Fitting a nanobody to a WRKY domain protein

This site on a WRKY domain-containing protein from flowering plants poses a mixed chemical problem. Its strands expose aromatic and aliphatic side chains, while the neighbouring loops mix charged groups with leucines and prolines. A binder has to cover the oily surfaces without leaving buried polar groups short of partners.

The target sequence: MDPGHRISFRARSAVEVIDDGYKWRKYGKKSVKDSPNPRNYYRCSTEGCMVKKRVQRDCEDPSYVITTYDGVHNHLRPGVHLLPPP

The starting nanobody: EVQLVESGGGLVEAGGSLRLSCVASGLYFSLFPMAWFRQVPGQEREFVSHISEGDGSTYYADSVKGRFTISRDNAKNAMYLQMNELKPDDTAVYYCAASEYGFSFELPSGFYQFWGQGTQVTVSS

In silico complex, binder last:
Amino acid sequence: MDPGHRISFRARSAVEVIDDGYKWRKYGKKSVKDSPNPRNYYRCSTEGCMVKKRVQRDCEDPSYVITTYDGVHNHLRPGVHLLPPP
Amino acid sequence: EVQLVESGGGLVEAGGSLRLSCVASGLYFSLFPMAWFRQVPGQEREFVSHISEGDGSTYYADSVKGRFTISRDNAKNAMYLQMNELKPDDTAVYYCAASEYGFSFELPSGFYQFWGQGTQVTVSS
């Protein structure tokens, strides 16, 4: 069982950091054992949000990008809001 | 208190058509990517179709492409799935879902935070 919230997808993309509607700040880059492609680390730019994102080109097919999210946003993406309660 | 409510399911003969509806309260469909998933008992939820927030770009699973059409009516805060040329293999509970992320392509179900209760579609031969 995942001790934290973690979700991933794999998608074909010419750009490494796929637009997900949130704002991110890069904070690291690390070599990965058994992979020619490094992993890039991002944190959500919203103050107080602890979500982190990791991005890496797929080692078997570099036209694909694997994006992994750790945590749950405590806010919506910029420009989005919920309707008021009835 | 986001609520998504599906309707329009039922029993239909093979080759027939149904139109599913999903109406939201608590969120604007135009601001959230929306999808239809379906599930047969004992199996994982299967992606059916997606409509992106904003420009409304659409995507379909290969098994339904050309037969199903996803659409959205922002004035009614509703999403629809027009299902034509139905086959027995389309029998399932259909769910509408919304994602907090702004992706414009097919995503695993874990990326959808809001879900309806489902509506049953049964296609007889």
């Amino acid at each position: 069982m995942d001790p934290g919230h973690r979700i991933s997808f794999r998608a074909r993309s010419a750009v490494e950091v796929i637009d997900d509607g949130y704002k991110w700040r890069k904070y690291g880059k690390k070599s990965v054992k058994d992979s020619p492609n490094p992993r890039n680390y991002y944190r959500c730019s919203t103050e107080g949000c602890m979500v982190k994102k990791r991005v890496q080109r797929d080692c078997e097919d570099p036209s694909y990008v694997i994006t992994t999210y750790d945590g749950v946003h405590n806010h919506l993406r910029p420009g989005v809001h919920l309707l008021p309660p009835p | 208190e986001v609520q998504l409510v599906e309707s329009g399911g039922g029993l239909v003969e093979a080759g027939g058509s149904l139109r599913l509806s999903c109406v939201a309260s608590g969120l604007y469909f135009s601001l959230f990517p929306m999808a239809w998933f379906r599930q047969v008992p004992g199996q994982e939820r299967e992606f059916v179709s997606h409509i992106s927030e904003g420009d409304g770009s659409t995507y379909y699973a290969d098994s339904v492409k050309g037969r199903f059409t996803i659409s959205r009516d922002n004035a009614k805060n509703a999403m629809y799935l027009q299902m034509n040329e139905l086959k027995p293999d389309d029998t399932a509970v259909y769910y509408c879902a919304a994602s907090e992320y702004g992706f414009s392509f097919e995503l695993p179900s874990g990326f959808y935070q809001f879900w309806g209760q489902g509506t049953q579609v049964t296609v007889s031969s």

All structures and binding outcomes here come from computation, not measurement. Numbering is sequential along each chain, rather than by an antibody scheme.

At the start, the binder's CDR1 loop lies along the target from Arg77 to Leu83. Its CDR3 loop covers the strand residues around target Phe9 and Tyr69 and reaches the loops carrying target Asp20 and His73. Each variant is built on, and compared with, the best design so far, called the reference.

Is binding stronger or weaker with Phe105Met? Prediction: stronger. In CDR3, the phenylalanine rests against target Phe9, Ala11 and Ile18. Methionine keeps Phe9 and Ile18, while binder Tyr101 loses its contact with target Asp20. Fewer contacts do not explain the gain, though a flexible chain may fit more easily. This variant becomes the reference.

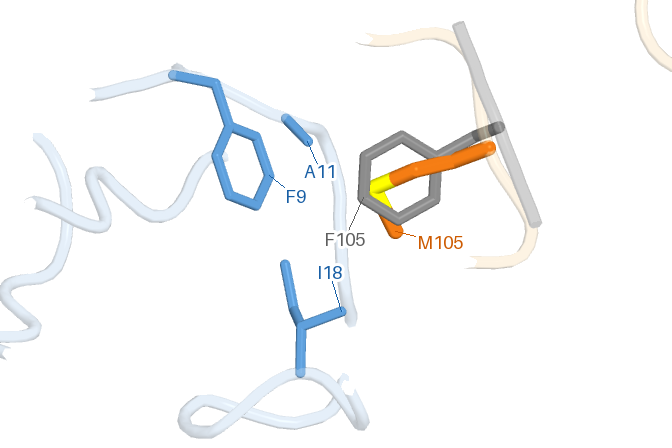
Phe105Met beside target Phe9, Ala11 and Ile18, with the old side chain gray, the new one orange and target residues blue. Throughout, dashed lines are the polar contacts of just the one model drawn; the discussion ignores those that don't recur across predictions.

Gly26Arg/Glu100Ile/Gly102Ala makes a better binder: agree or disagree? Prediction: agree. In CDR1, Arg26 keeps the backbone hydrogen bond to target Leu83, adds one from its side chain, and lies against target Leu82 and Pro85. In CDR3, Ile100 meets target His73 instead of Leu76, and Ala102 touches target Arg77. Binder Tyr101 regains target Asp20 and hydrogen-bonds to His73. Together these gains seem to outweigh a lost salt bridge between binder Glu53 and target Arg77. All three mutations carry forward.

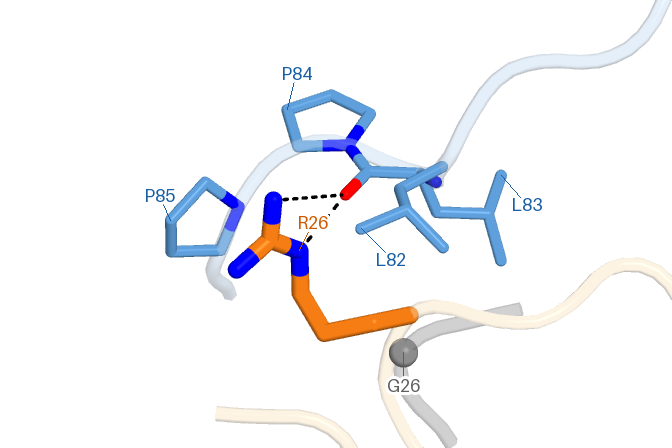
Gly26Arg beside target Leu82, Leu83, Pro84 and Pro85.

Is Tyr101Leu/Phe111Tyr enhancing, neutral or detrimental for affinity? Prediction: strongly detrimental. Leu101 still reaches target Tyr22 and Tyr69 but gives up Asp20 and the His73 hydrogen bond. Further along CDR3, Tyr111 bonds to the backbone of target Ile7 and loses Ser8. Either mutation could be responsible.

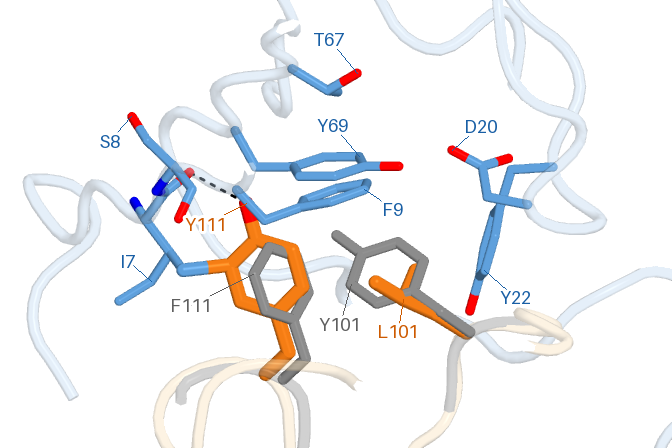
Tyr101Leu/Phe111Tyr among target Ile7, Phe9, Asp20, Tyr22 and Tyr69.

Does Ile100Asp/Leu107Met retain less affinity than the reference? Prediction: yes, less. Asp100 trades contact with target His73 for a salt bridge to Arg77 and a hydrogen bond to Tyr22. In CDR3, Met107 loses leucine's hold on target Phe9. The polar bonds may not repay that loss and the cost of stripping water from a carboxylate.

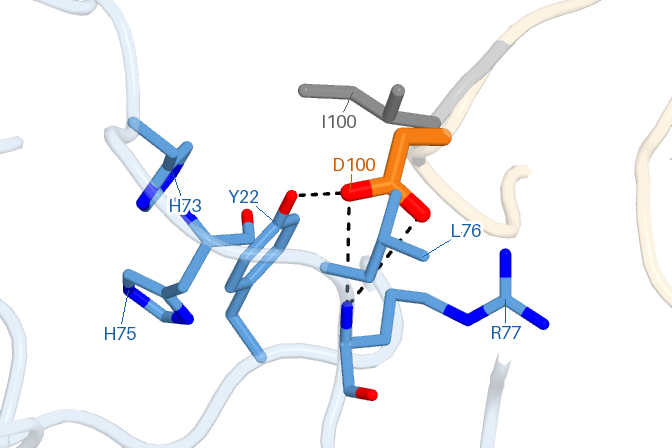
Ile100Asp near target Tyr22, His73, Leu76 and Arg77.

Would Tyr28Arg/Phe103Leu be preferred over the reference? Prediction: yes, it binds better. In CDR1, Tyr28 lies against target His81 and Leu83, whereas arginine only grazes Leu83. In CDR3, Leu103 keeps target Phe9 and Asp20 but lets go of Ile18 and Tyr69. The shrinking contacts leave the improvement unexplained. Both mutations join the reference.

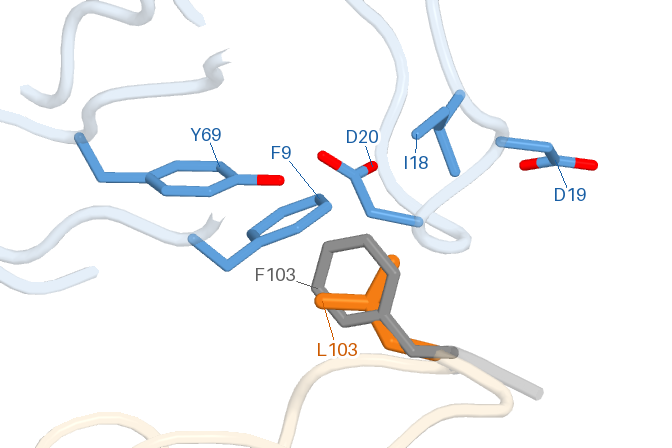
Phe103Leu beside target Phe9, Ile18, Asp20 and Tyr69.

Does Leu27Phe/Tyr101Met favour or disfavour binding? Prediction: it disfavours binding. CDR1 position 27 stays at the fringe with either residue. Met101 keeps only target Tyr69, losing Asp20, Tyr22 and His73, so the missing ring and hydroxyl are the likelier cause.

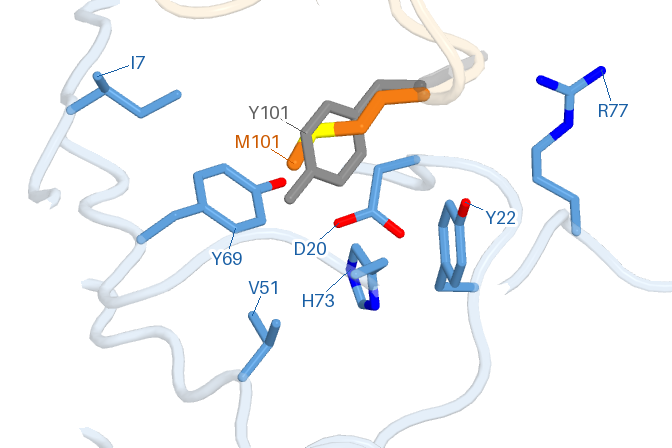
Tyr101Met among target Asp20, Tyr22, Tyr69 and His73.

Is binding stronger or weaker with Ser99Thr? Prediction: neither, about equal. Both residues at this CDR3 position merely brush target Arg77, so the extra methyl presumably has little to engage. The reference keeps serine.

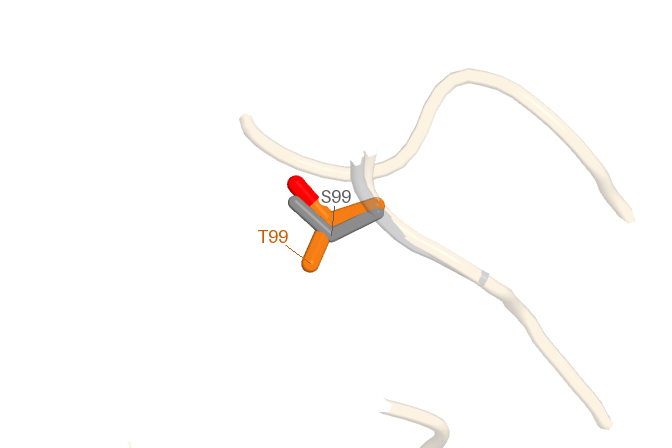
Ser99Thr, with no target residue close enough to draw.

Leu27Ile/Tyr101Ser improves on the reference: agree or disagree? Prediction: disagree, it binds worse. Ile27 remains peripheral, like leucine. Serine retains a hydroxyl at 101 but appears too short to replace tyrosine, since the hydrogen bond to target His73 disappears and only faint contacts remain.

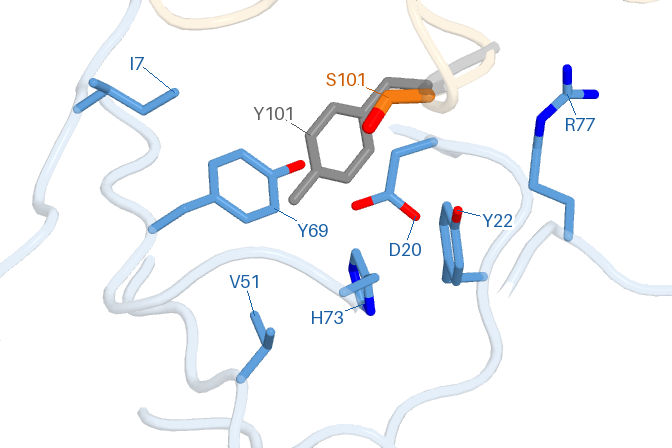
Tyr101Ser among target Asp20, Tyr22, Tyr69 and His73.

Is Arg26Ser/Leu31Val/Phe111Tyr enhancing, neutral or detrimental? Prediction: strongly detrimental. Ser26 preserves the backbone bond to target Leu83 but loses Leu82 and Pro85. In CDR1, Val31 adds contact with target Val80, while Tyr111 adds bonds to the target backbone at Ile7 and Phe9. This variant alone cannot apportion the damage.

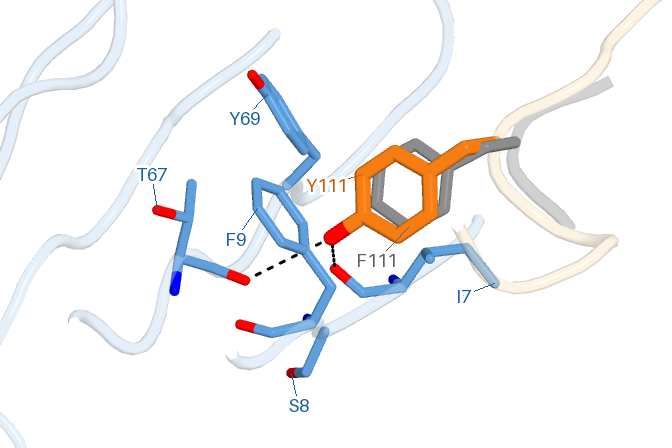
Phe111Tyr beside target Ile7, Ser8, Phe9 and Tyr69.

Does Arg26Val/Pro33Trp retain less affinity than the reference? Prediction: yes, far less. In the reference, Arg26 holds target Leu82, Leu83 and Pro85, while binder Pro33 hardly reaches target Arg77. The variant cannot be placed reliably on the target, so its contacts are unknown. Replacing a rigid proline with bulky tryptophan might distort CDR1.

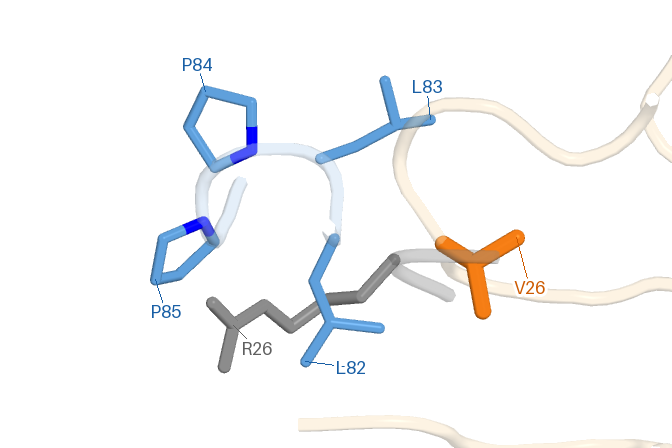
Arg26Val, laid onto the reference pose, beside target Leu82 to Pro85.

Would Phe32Ile be preferred for engaging the target? Prediction: no, the reference binds better. This CDR1 phenylalanine spans target Leu76 and Val80, while isoleucine reaches only Val80. The ring's length probably lets it bridge the two.

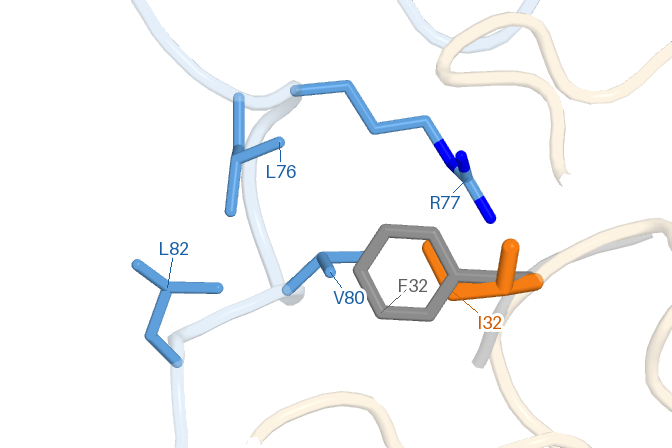
Phe32Ile near target Leu76, Arg77, Val80 and Leu82.

Does Ile100Val/Ala102Trp favour or disfavour binding? Prediction: it strongly disfavours binding. In the current reference, Ile100 touches target Tyr22, His73 and Leu76, and its backbone bonds to Arg77. Valine keeps only Tyr22. Trp102 adds contact with target Gly21, but its bulk may displace neighbouring residues.

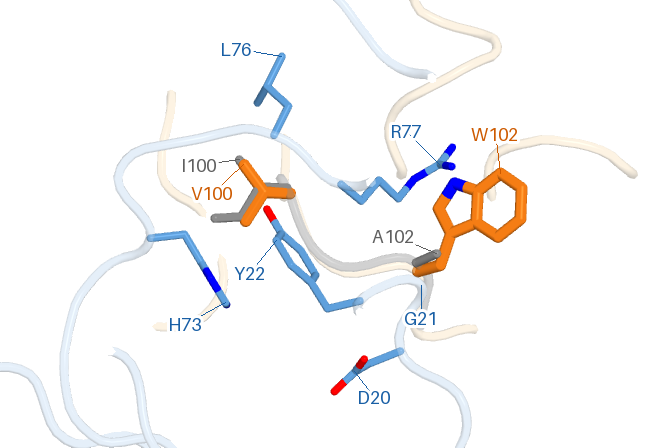
Ile100Val/Ala102Trp among target Gly21, Tyr22, His73, Leu76 and Arg77.

Is binding stronger or weaker with Ile100His/Tyr101Ser/Ala102Ser? Prediction: much weaker. Ser102 preserves alanine's contacts, but His100 loses target His73, and Ser101 again surrenders tyrosine's packing and hydrogen bond. The losses at these adjacent positions may compound each other.

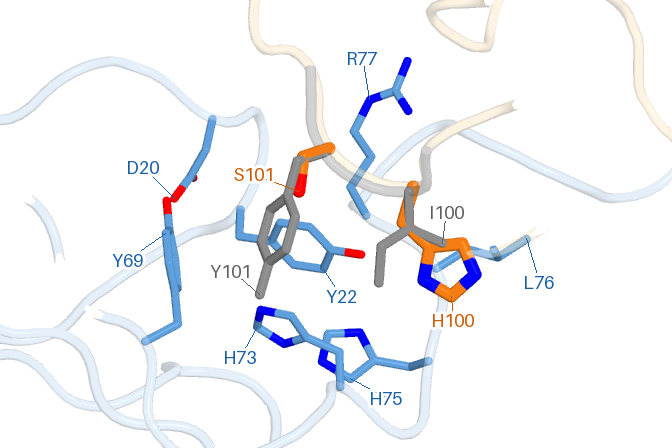
Ile100His/Tyr101Ser among target Asp20, Tyr22, Tyr69, His73 and Leu76.

Is Arg28Pro/Leu103Gln/Phe111Ser enhancing, neutral or detrimental? Prediction: strongly detrimental. Pro28 settles against target Leu83, and Gln103 gains a hydrogen bond to target Tyr69. Ser111, however, leaves the patch at target Ile7, Ser8, Phe9 and Tyr69 nearly untouched, and binder Met105 slips off Phe9 too. Lost hydrophobic cover is a plausible cause.

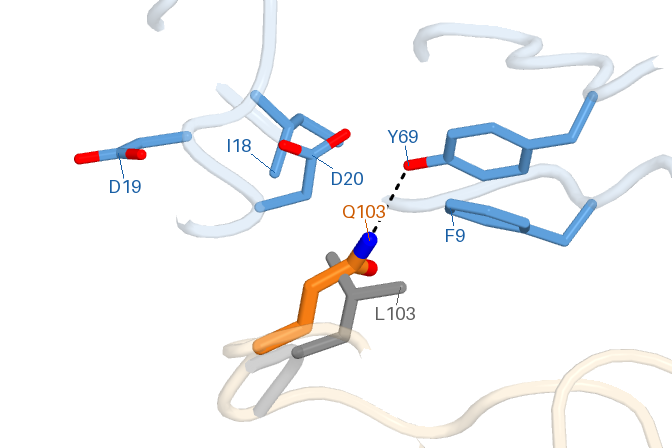
Leu103Gln beside target Phe9, Ile18, Asp20 and Tyr69.

Arg26Gly/Leu103Phe/Met105Phe makes a better binder: agree or disagree? Prediction: disagree, it binds worse. All three mutations restore starting residues. Both phenylalanines add contact with target Ile18, while Gly26 keeps only its backbone bond to target Leu83. As before, wider aromatic contact here does not ensure a better design.

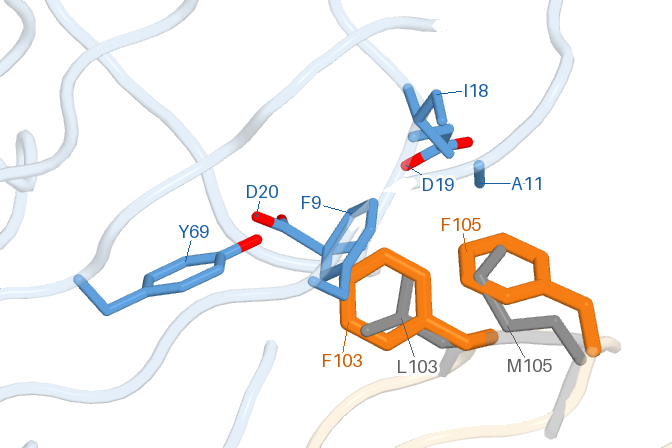
Leu103Phe/Met105Phe beside target Phe9, Ala11, Ile18 and Tyr69.

Does Arg26Trp/Arg28His/Ala102Tyr retain less affinity than the reference? Prediction: yes, far less. Trp26 lies along target Leu83 to Pro85 but lacks arginine's side-chain hydrogen bond and contact with Leu82. His28 gains packing against target Leu83, and Tyr102 against target Asp20. The missing bond or crowding at 102 could outweigh these additions.

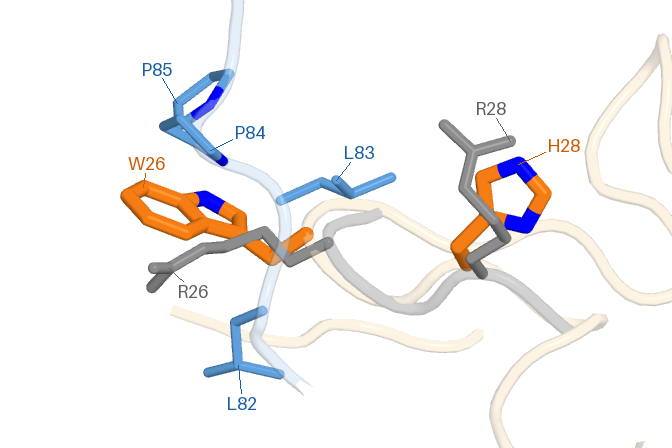
Arg26Trp/Arg28His beside target Leu82, Leu83, Pro84 and Pro85.

Would Arg26Phe/Arg28Asn/Met105Val be preferred over the reference? Prediction: no, the reference binds better. Phe26 covers target Pro84 to Pro86, giving up Leu82 and the side-chain bond to Leu83. Asn28 moves into contact with target Leu83, while Val105 loses target Ala11. A ring against the prolines may be a poor exchange for arginine, though its effect is not isolated.

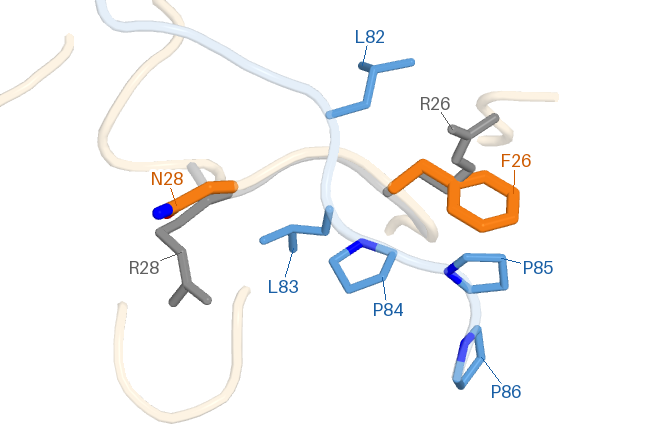
Arg26Phe/Arg28Asn beside target Leu82 to Pro86.

Does Phe111Tyr alone favour or disfavour binding? Prediction: it strongly disfavours binding. Tyrosine keeps all of phenylalanine's partners and adds hydrogen bonds to the target backbone at Ile7 and Thr67, so the contacts do not explain the loss. Burying the hydroxyl may cost more than those bonds return, which could also have hurt both earlier variants carrying this mutation.

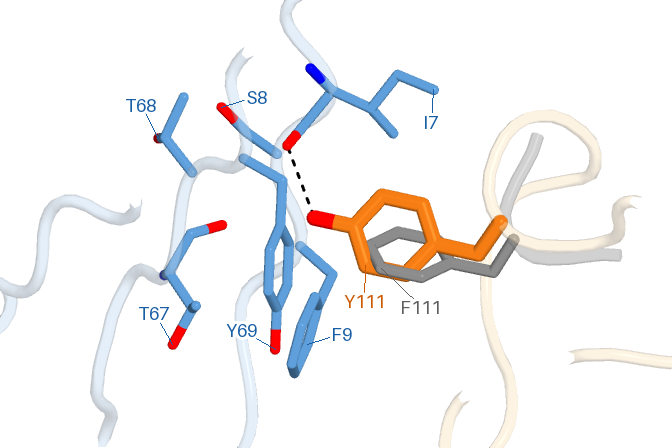
Phe111Tyr beside target Ile7, Phe9, Thr67 and Tyr69.

The best design carries Gly26Arg/Tyr28Arg/Glu100Ile/Gly102Ala/Phe103Leu/Phe105Met. It is predicted to bind far better than the start, and its interface is modelled with confidence.

Its sequence: EVQLVESGGGLVEAGGSLRLSCVASRLRFSLFPMAWFRQVPGQEREFVSHISEGDGSTYYADSVKGRFTISRDNAKNAMYLQMNELKPDDTAVYYCAASIYALSMELPSGFYQFWGQGTQVTVSS

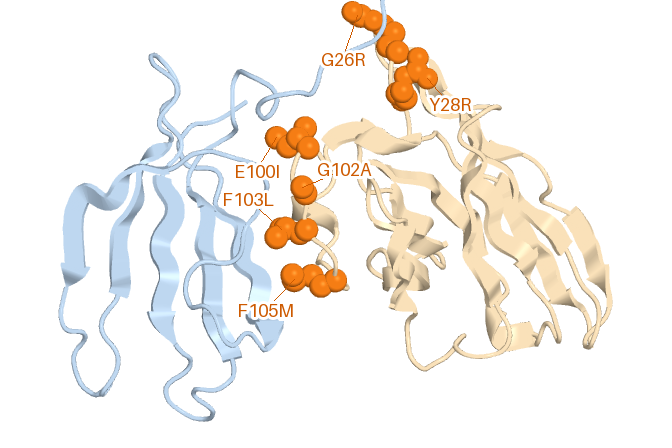
The final complex, with the target pale blue, the binder pale orange and side chains that differ from the start as orange spheres.

The predictions favour three aromatic anchors on the binder: Phe111 over target Ile7, Phe9 and Tyr69; Phe32 across target Leu76 and Val80; and Tyr101 among target Asp20, Tyr22, Tyr69 and His73. Every variant that replaces Tyr101 fares worse, although none changes it alone. Around target Phe9, the preferred set is nonpolar and non-aromatic: Leu103, Met105 and Leu107, with only Met105 tested singly.

Against the target's loops, the favoured combination is Arg26, which both packs and bonds to backbone, a hydrophobic Ile100 and a small Ala102. The clearest thing to avoid is tyrosine at 111, and combined mutations also warn against bulky rings at 26 and 102. On this target, an extra contact or hydrogen bond is not by itself a sign of stronger predicted binding.